# Fitting a helical minibinder to an NTF2 family protein

A tryptophan sits in a loop at one edge of this site, just after a strand tyrosine and beside a largely hydrophobic stretch of sheet. The target is a nuclear transport factor 2 family protein from Rhodococcus, and the binder is an 85-residue minibinder that meets it with two helices. The complexes are modelled, and every binding outcome is a prediction drawn from them rather than a measurement.

Target: MHNNEQAVRALYNAWNVRDLTAWVDAFTPDATWTNVPSGENFTGPEGMEQNYTNWNVPFPDGQVIDITVLSGDDFAVAQFTSSGINKGPMPTANGTVPATNKALAVPFCDVHRLIDGRISATHRYWDNASVIDALGL

Starting binder: MSDDDDLDADTLREMSKLMRKLHKQIFDLFDQARPDFSGSDDGDDDDEDEKEMYAEEILALAEQYAKYNRKYNKLLKKYQKKKKH

Modelled complex:
């Protein structure tokens, strides 16, 4: 069985080094991504790029740090700190707000399903109240 | 007597509390599963079994969270259509 932990860690490394091609290639062609607190859903390679962009625009220097990954046969769960300065427009449930220039350091959790070492579905969780408080919104 | 909008807001608040509780339980399990919790380099097989057990429990809690989240988002959209201020 392929090591699903290594596949998930490679996804986070692709984000941290801003390798969009590696980010998209980590997923199956029909993969889905759900940002659970916002209700946003993305499908396929174009969706994985859009999700990446939606995080990169508000946090162009953002990093995921302190990564813990645990895996089973067809899934992996991860916890990390989403860290960065809000230097760009921030999407919210009520629209996009201007950059706050405040720091974010909030724990996130991802649940990934995998097929043959590629991610087929991701659900991302965070406490949205903590994000609101950190950014002064 | 509260109207339907006040009841919807109370329901959203209660669902949000349950979802925050599940969120905390998931993160507590990650804390218990971290390598410094295992504390042993001589027990590689035991460590991988314990990690898998934590992963399965976290997955189950996340599935519960997803169920509440779908219901919450449906009600939130309904509530937002009723309230615009």
């Amino acid at each position: 069985m392929h090591n699903n932990e290594q596949a998930v860690r490679a996804l986070y490394n692709a984000w941290n080094v801003r390798d969009l091609t590696a980010w998209v290639d980590a997923f199956t062609p029909d993969a889905t991504w759900t940002n659970v607190p916002s209700g946003e859903n993305f499908t396929g390679p174009e969706g994985m790029e859009q999700n990446y962009t939606n995080w990169n625009v508000p946090f162009p220097d953002g990093q995921v740090i302190d990564i813990t990954v645990l895996s089973g046969d067809d899934f992996a769960v991860a916890q990390f700190t989403s860290s960065g300065i809000n230097k760009g427009p921030m999407p919210t449930a009520n629209g996009t707000v201007p950059a706050t220039n405040k720091a974010l350091a909030v724990p996130f959790c991802d649940v990934h399903r995998l097929i043959d070492g590629r991610i087929s579905a991701t659900h991302r969780y965070w406490d949205n109240a903590s994000v609101i408080d950190a950014l002064g919104l | 007597m509260s109207d339907d909008d006040d009841l919807d807001a109370d329901t959203l608040r209660e669902m949000s509390k349950l979802m925050r509780k599940l969120h905390k339980q998931i993160f507590d399990l990650f804390d218990q599963a971290r390598p410094d919790f295992s504390g042993s380099d001589d027990g590689d097989d035991d460590d991988e079994d314990e990690k898998e057990m934590y992963a399965e429990e976290i997955l189950a809690l996340a599935e519960q969270y997803a169920k509440y989240n779908r219901k919450y988002n449906k009600l939130l959209k309904k509530y937002q259509k009723k309230k615009k201020h």

Each design mutates the incumbent, the best binder so far, and is compared with it.

## Design 1

The predicted outcome of Phe27→Trp, Phe30→Ala and Ala66→Glu is a large loss. Binder Phe27 lies against target Gln79 and Pro107 through Cys109, while Phe30 covers the sheet around Leu70 and Val77. The variant cannot be placed reliably, perhaps because one ring grows, the other disappears, and a charge arrives near target Tyr125.

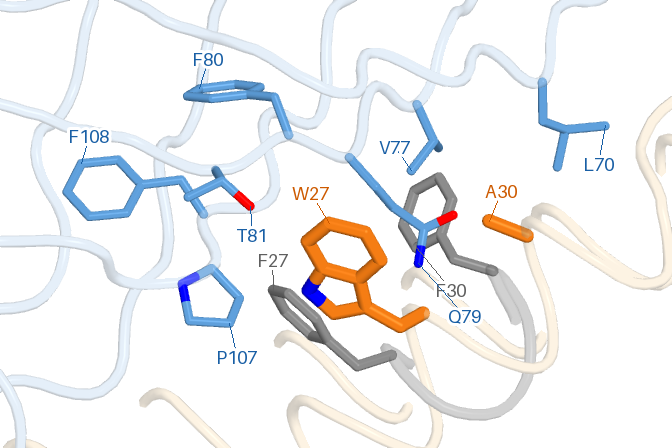
Phe27→Trp and Phe30→Ala near target Leu70, Val77, Gln79 and Pro107, with old side chains gray, new ones orange and target residues blue. In every panel, a dashed line is a polar contact in that particular model; only those that persist from model to model count as bonds in the text.

## Design 2

With Leu59→Glu and Asn69→Ala in place, predicted binding falls sharply. Binder Leu59 rests on target Phe75 and Arg113, and Asn69 on Val36. No dependable complex emerges. Glutamate might suit the arginine, but probably makes a poor neighbor for the phenyl ring.

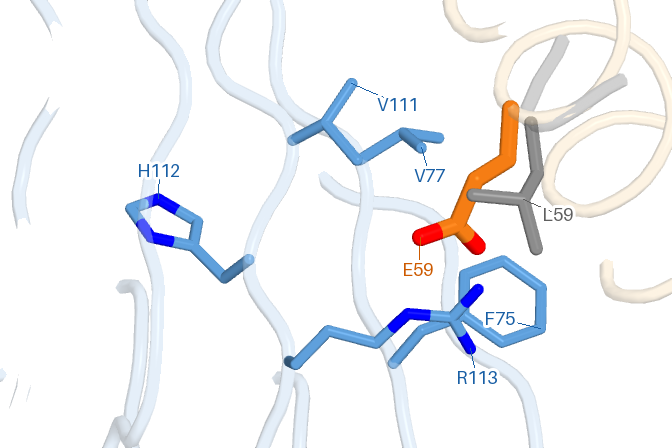
Leu59→Glu, overlaid on the earlier pose, near target Phe75, Val111 and Arg113.

## Design 3

From what the model says, Ile58→Gln with Asn69→Asp likely diminishes binding greatly. The original residues touch target Val77 and Val36, respectively, and the variant's position is uncertain. Both mutations raise polarity beside a valine, which plausibly costs desolvation without supplying a hydrogen-bond partner.

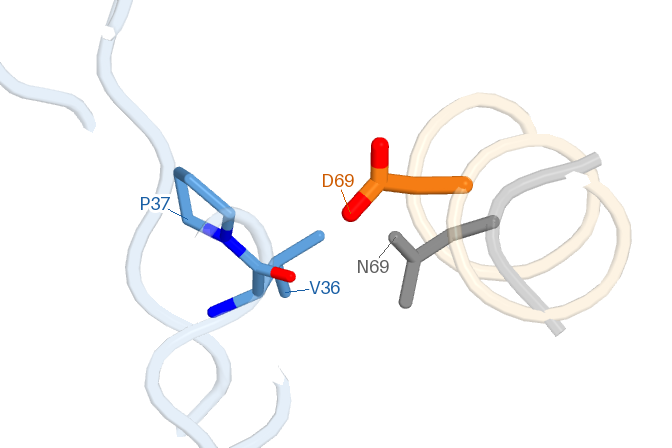
Asn69→Asp, overlaid on the earlier pose, near target Val36 and Pro37.

## Design 4

Phe27→Val, Lys51→Met and Glu63→Asp probably leave the binder holding much less tightly in the model, which finds no convincing arrangement. Valine has less reach toward target Pro107, methionine removes a charge beside Leu70, and aspartate may be too short for Glu63's salt bridge to target Arg113. Their effects cannot be separated.

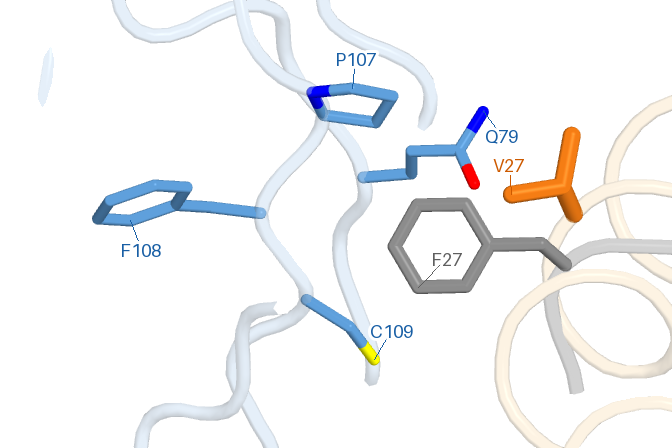
Phe27→Val near target Gln79, Pro107, Phe108 and Cys109.

## Design 5

The computed outcome of Lys51→Leu and Ala55→Ile is a large loss. Leu51 keeps target Leu70 and adds Phe75, while position 55 trades Leu70 for Val77. The binder shifts, pulling its Ala33 off Leu70 and His23 off Trp126. Extra bulk may prop the helix out of its seat.

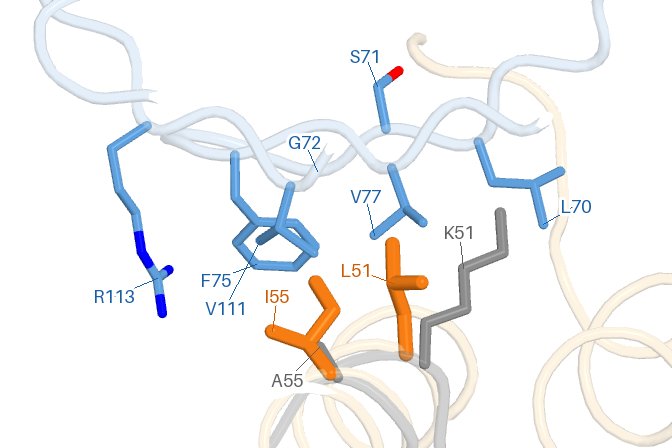
Ala55→Ile and Lys51→Leu near target Leu70, Phe75 and Val77, with the old binder overlaid on the new pose.

## Design 6

With Arg34→Asn and Leu59→Ala in place, modelled binding falls. In the binder's loop, Arg34 hydrogen-bonds to target Thr68 and Gln79, whereas asparagine merely touches Thr68. Ala59 gives up Phe75 and Arg113 and only grazes Val77 and Val111. Both replacements look too short to do the original job.

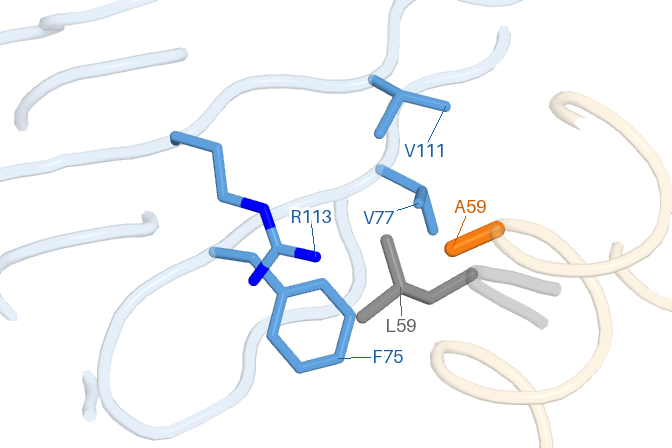
Leu59→Ala near target Phe75, Val77, Val111 and Arg113.

## Design 7

By the model's account, Ala33→Met, Ala55→Leu and Leu59→Glu likely weaken binding severely. Both binder alanines sit against target Leu70, so larger side chains may crowd it, while glutamate again brings charge beside Phe75. Without a trustworthy complex, these remain guesses.

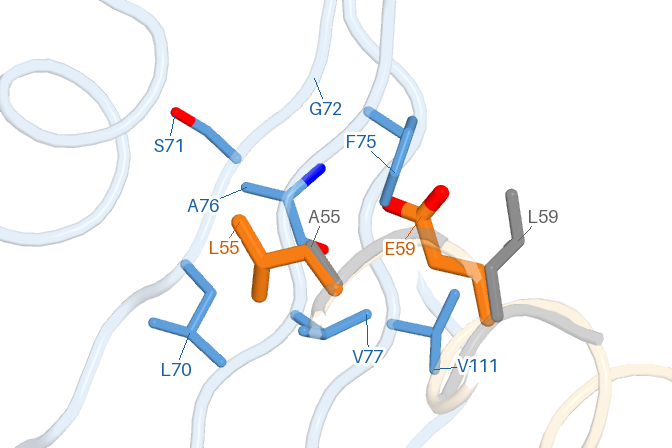
Ala55→Leu and Leu59→Glu, overlaid on the earlier pose, near target Leu70, Phe75 and Val77.

## Design 8

His23→Phe and Asn73→Arg probably leave the binder holding more tightly, the model predicts. His23 touches only target Trp126, but phenylalanine spreads across Tyr125, Trp126 and Asp127, plausibly because a nonpolar ring suits this aromatic corner. Arg73 reaches target Ser38, where asparagine only brushed Val36 and Gly39. Either could carry the gain, and both enter the new incumbent.

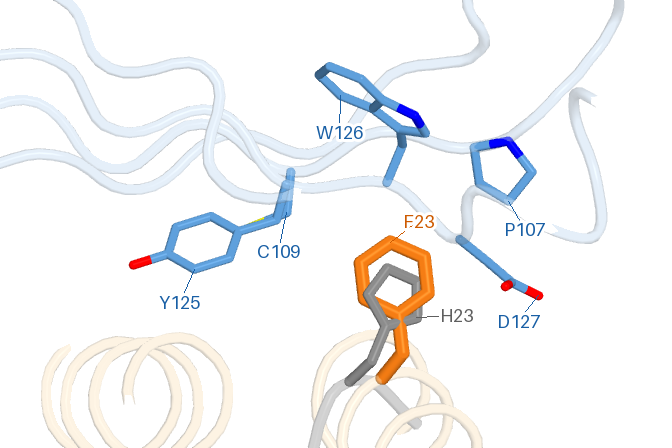
His23→Phe near target Tyr125, Trp126 and Asp127.

## Design 9

The predicted outcome of Ala33→Met and Tyr65→Phe is a steep loss. Met33 still meets target Leu70, and Phe65 keeps Val36 and Tyr125. Elsewhere, binder Glu56 leaves Phe75 and Glu52 leaves Gly72. These modest changes do not explain the size of the drop.

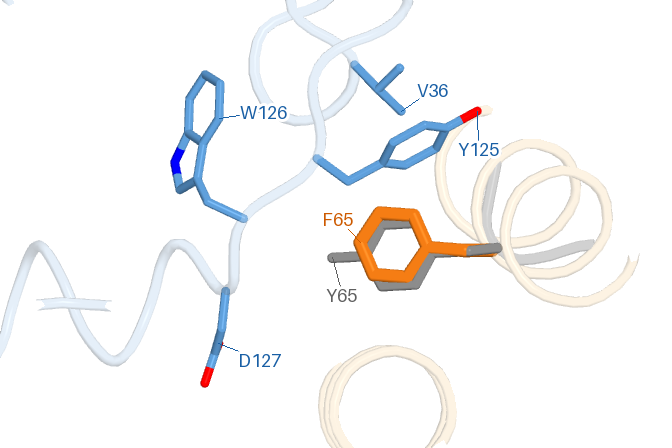
Tyr65→Phe near target Val36, Tyr125 and Trp126.

## Design 10

With Ile58→Leu and Arg73→Ala in place, expected binding falls sharply, and the model cannot settle on a placement. Leucine changes the branching that faces target Val77, while alanine removes the long side chain that reached Ser38. Hydrophobicity at 58 is preserved, so shape there or reach at 73 may matter.

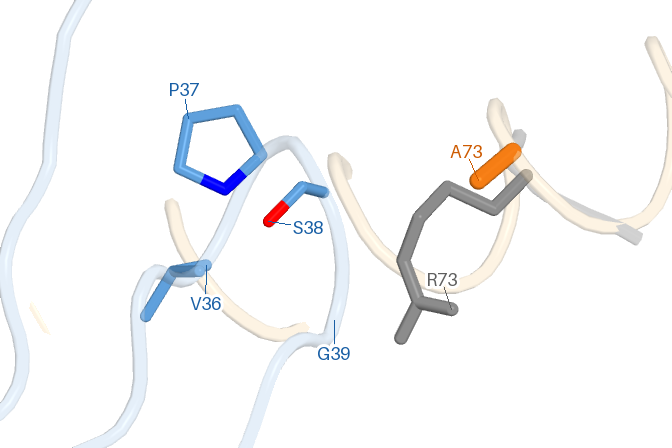
Arg73→Ala, overlaid on the earlier pose, near target Val36, Pro37 and Ser38.

## Design 11

From what the model says, Phe37→Leu, Glu52→Arg and Tyr65→Phe likely have no real effect on binding. Binder position 37 stays clear of the target. Arg52 turns a like-charge approach to target Asp73 into a salt bridge, without net benefit here. Phe65 retains Val36 and Tyr125, which makes Met33 the likelier culprit in design 9. The incumbent stands.

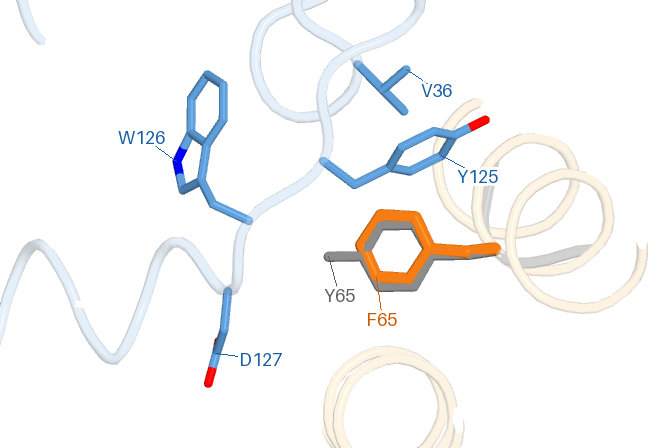
Tyr65→Phe beside target Val36, Tyr125 and Trp126.

## Design 12

Arg34→Tyr and Ala55→Leu probably loosen the modelled binding. Tyr34 keeps target Thr68 and adds Val69, but Leu55 holds only Phe75, losing Leu70. The binder moves, drawing its Phe30 away from Ala78 and Cys109 and its Ala33 away from Leu70. As in design 5, bulk at 55 accompanies a displaced interface.

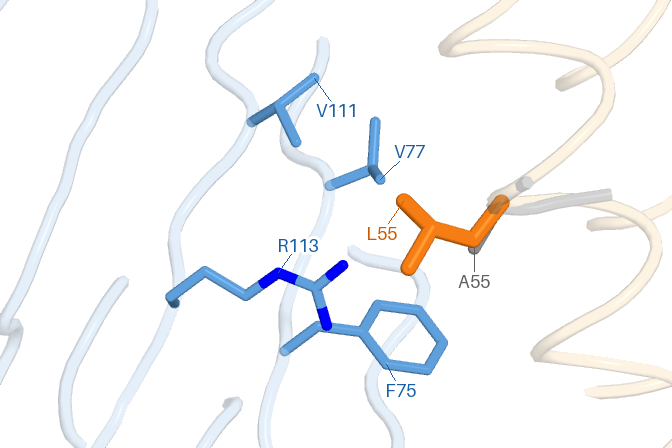
Ala55→Leu near target Phe75, Val77 and Val111, with the old binder overlaid on the new pose.

## Design 13

The computed outcome of Met19→Gln, Glu52→Arg and Ala55→Leu is a large loss. Binder position 19 makes no lasting contact. Arg52 now pairs with target Asp74 but approaches the positive Arg113. Leu55 again loses Leu70, and binder Phe30 and Ala33 shed the same contacts as in design 12, pointing to leucine as the common cause.

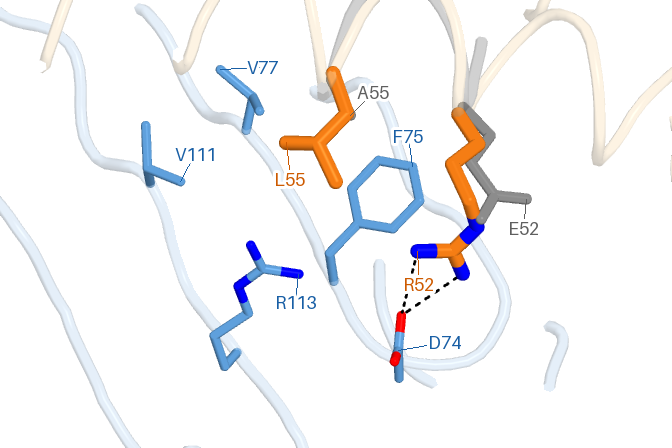
Ala55→Leu and Glu52→Arg near target Asp74, Phe75 and Arg113, with the old binder overlaid on the new pose.

## Design 14

With Ala33→Phe and Arg73→Ile in place, predicted binding drops steeply. Phe33 keeps target Leu70 and adds Thr68, while Ile73 loses Ser38 and only skims Pro37. The ring may be too large for its spot, or isoleucine too short and nonpolar for the serine.

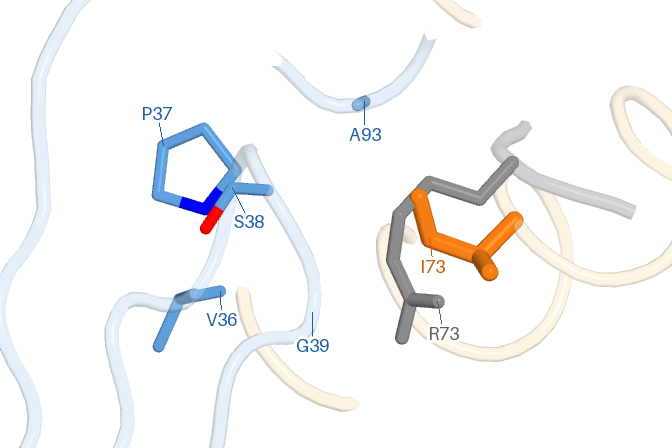
Arg73→Ile near target Val36, Pro37, Ser38 and Gly39.

## Design 15

According to the model, Phe27→Gln, Glu52→Arg and Leu76→Asn likely enhance binding. Gln27 keeps only target Pro107 from the old ring's contacts, while binder Phe23 extends onto Pro107 and Phe108, perhaps making a second ring unnecessary. Arg52 forms the salt bridge to target Asp73, and Asn76 stays off the interface. That bridge brought no net gain in design 11, so credit remains uncertain. All three enter the new incumbent.

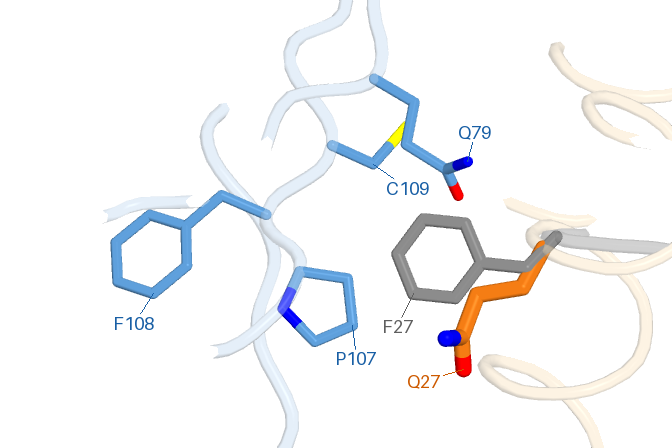
Phe27→Gln near target Gln79, Pro107, Phe108 and Cys109.

## Design 16

Phe23→Leu, Phe30→Met and Ala33→Pro probably leave the binder holding far less tightly in the model, with no credible docked position. The first two remove the rings covering the target's Trp126 corner and its sheet around Val77. Proline may also distort the end of the first helix beside target Leu70.

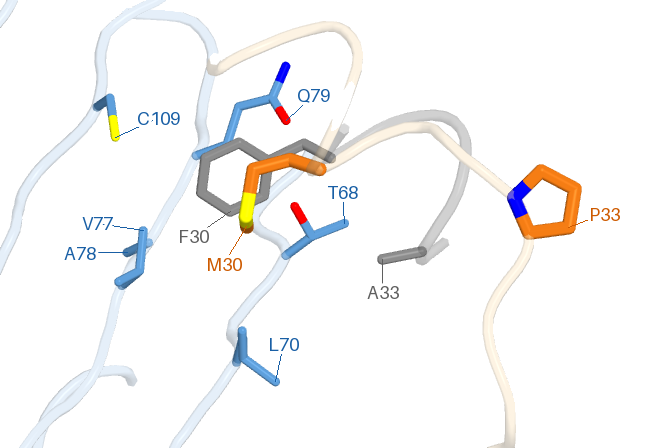
Phe30→Met and Ala33→Pro near target Thr68, Leu70, Val77 and Cys109.

## Design 17

The predicted outcome of Lys51→Trp, Glu56→Phe and Leu59→Trp is a large loss. Trp51 keeps target Leu70, Phe56 keeps Phe75, and Trp59 extends from Phe75 to Val111 and Arg113. However, binder Glu63 loses its salt bridge to Arg113, possibly because the indole at 59 intrudes.

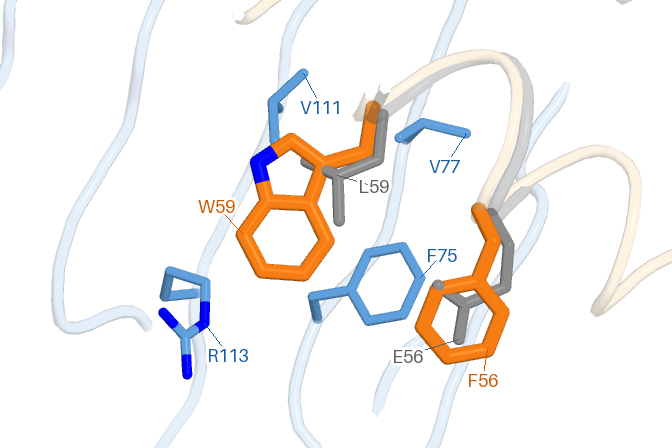
Leu59→Trp and Glu56→Phe near target Phe75, Val111 and Arg113.

## Design 18

With Asp3→Glu and Ala62→Gly in place, computed binding falls. Binder position 3 is off the interface, so suspicion rests on glycine. Ala62 nestles against target Tyr125 and hydrogen-bonds to it through the backbone. Gly62 scarcely reaches it, and the binder shifts, withdrawing Ala33 and Lys51 from target Leu70. The methyl group probably both fills space and steadies the helix.

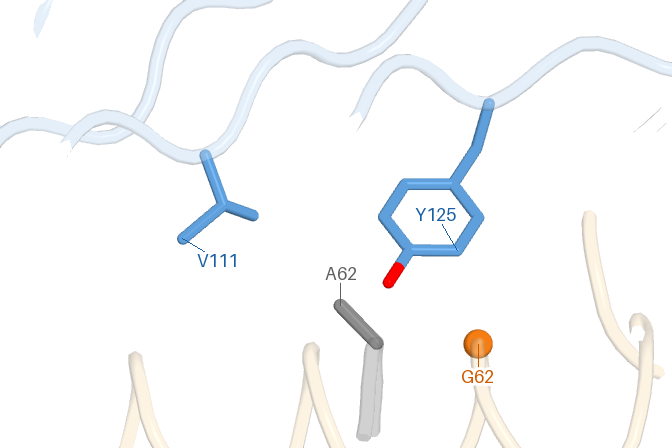
Ala62→Gly near target Val111 and Tyr125.

## Design 19

From what the model says, Lys24→Asn and Tyr65→Phe likely leave binding about level. Binder position 24 has no stable contact. Phe65 keeps target Val36 and Tyr125 but loses the hydrogen bond to the Trp126 backbone, and binder Arg20 leaves Asp127. The ring seems to matter more than its hydroxyl. The incumbent stays.

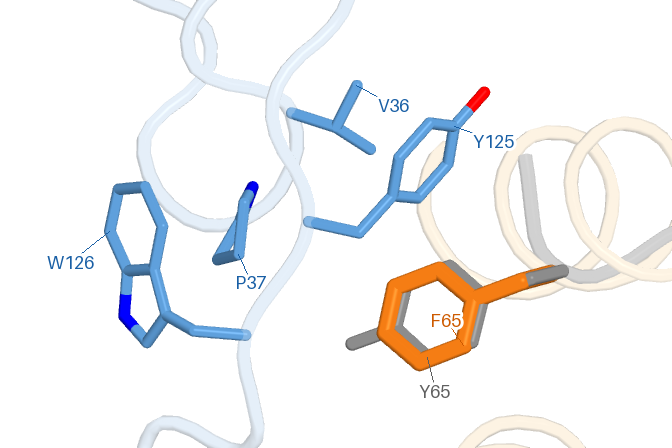
Tyr65→Phe near target Val36, Pro37, Tyr125 and Trp126.

## The final binder

Design 15 is the overall best, carrying His23→Phe, Phe27→Gln, Glu52→Arg, Asn73→Arg and Leu76→Asn. Its interface is confidently modelled, and it is predicted to bind far better than the start.

Final binder: MSDDDDLDADTLREMSKLMRKLFKQIQDLFDQARPDFSGSDDGDDDDEDEKRMYAEEILALAEQYAKYNRKYRKLNKKYQKKKKH

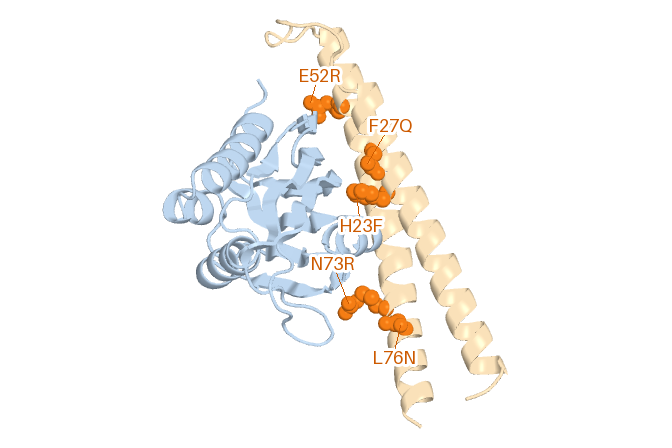
The final complex, with the target pale blue, the binder pale orange and side chains that differ from the start as orange spheres.

## What this target wants

The predictions favor aromatic rings at binder position 23, between target Pro107 and Trp126, at 30, across the sheet, and at 65, against Val36 and Tyr125. With Phe23 present, glutamine serves at 27. Ile58 and Leu59 supply medium-sized hydrophobic cover for target Val77 and Phe75, while alanine suits the close approaches at 33, 55 and 62.

Around this core, the favored model uses long polar side chains: binder Arg20 to target Asp127, Arg34 to Thr68, Arg52 to Asp73, Glu63 to Arg113 and Arg73 to Ser38. Binder Asn69 also hydrogen-bonds to the target's Val36 backbone.

The predictions argue against bulk at 33 or 55, glycine at 62, acid, alanine or tryptophan at 59, and loss of Phe30 or Arg73. Because the mutations always came in groups, these preferences are inferences, best supported where a pattern recurs, as at position 55.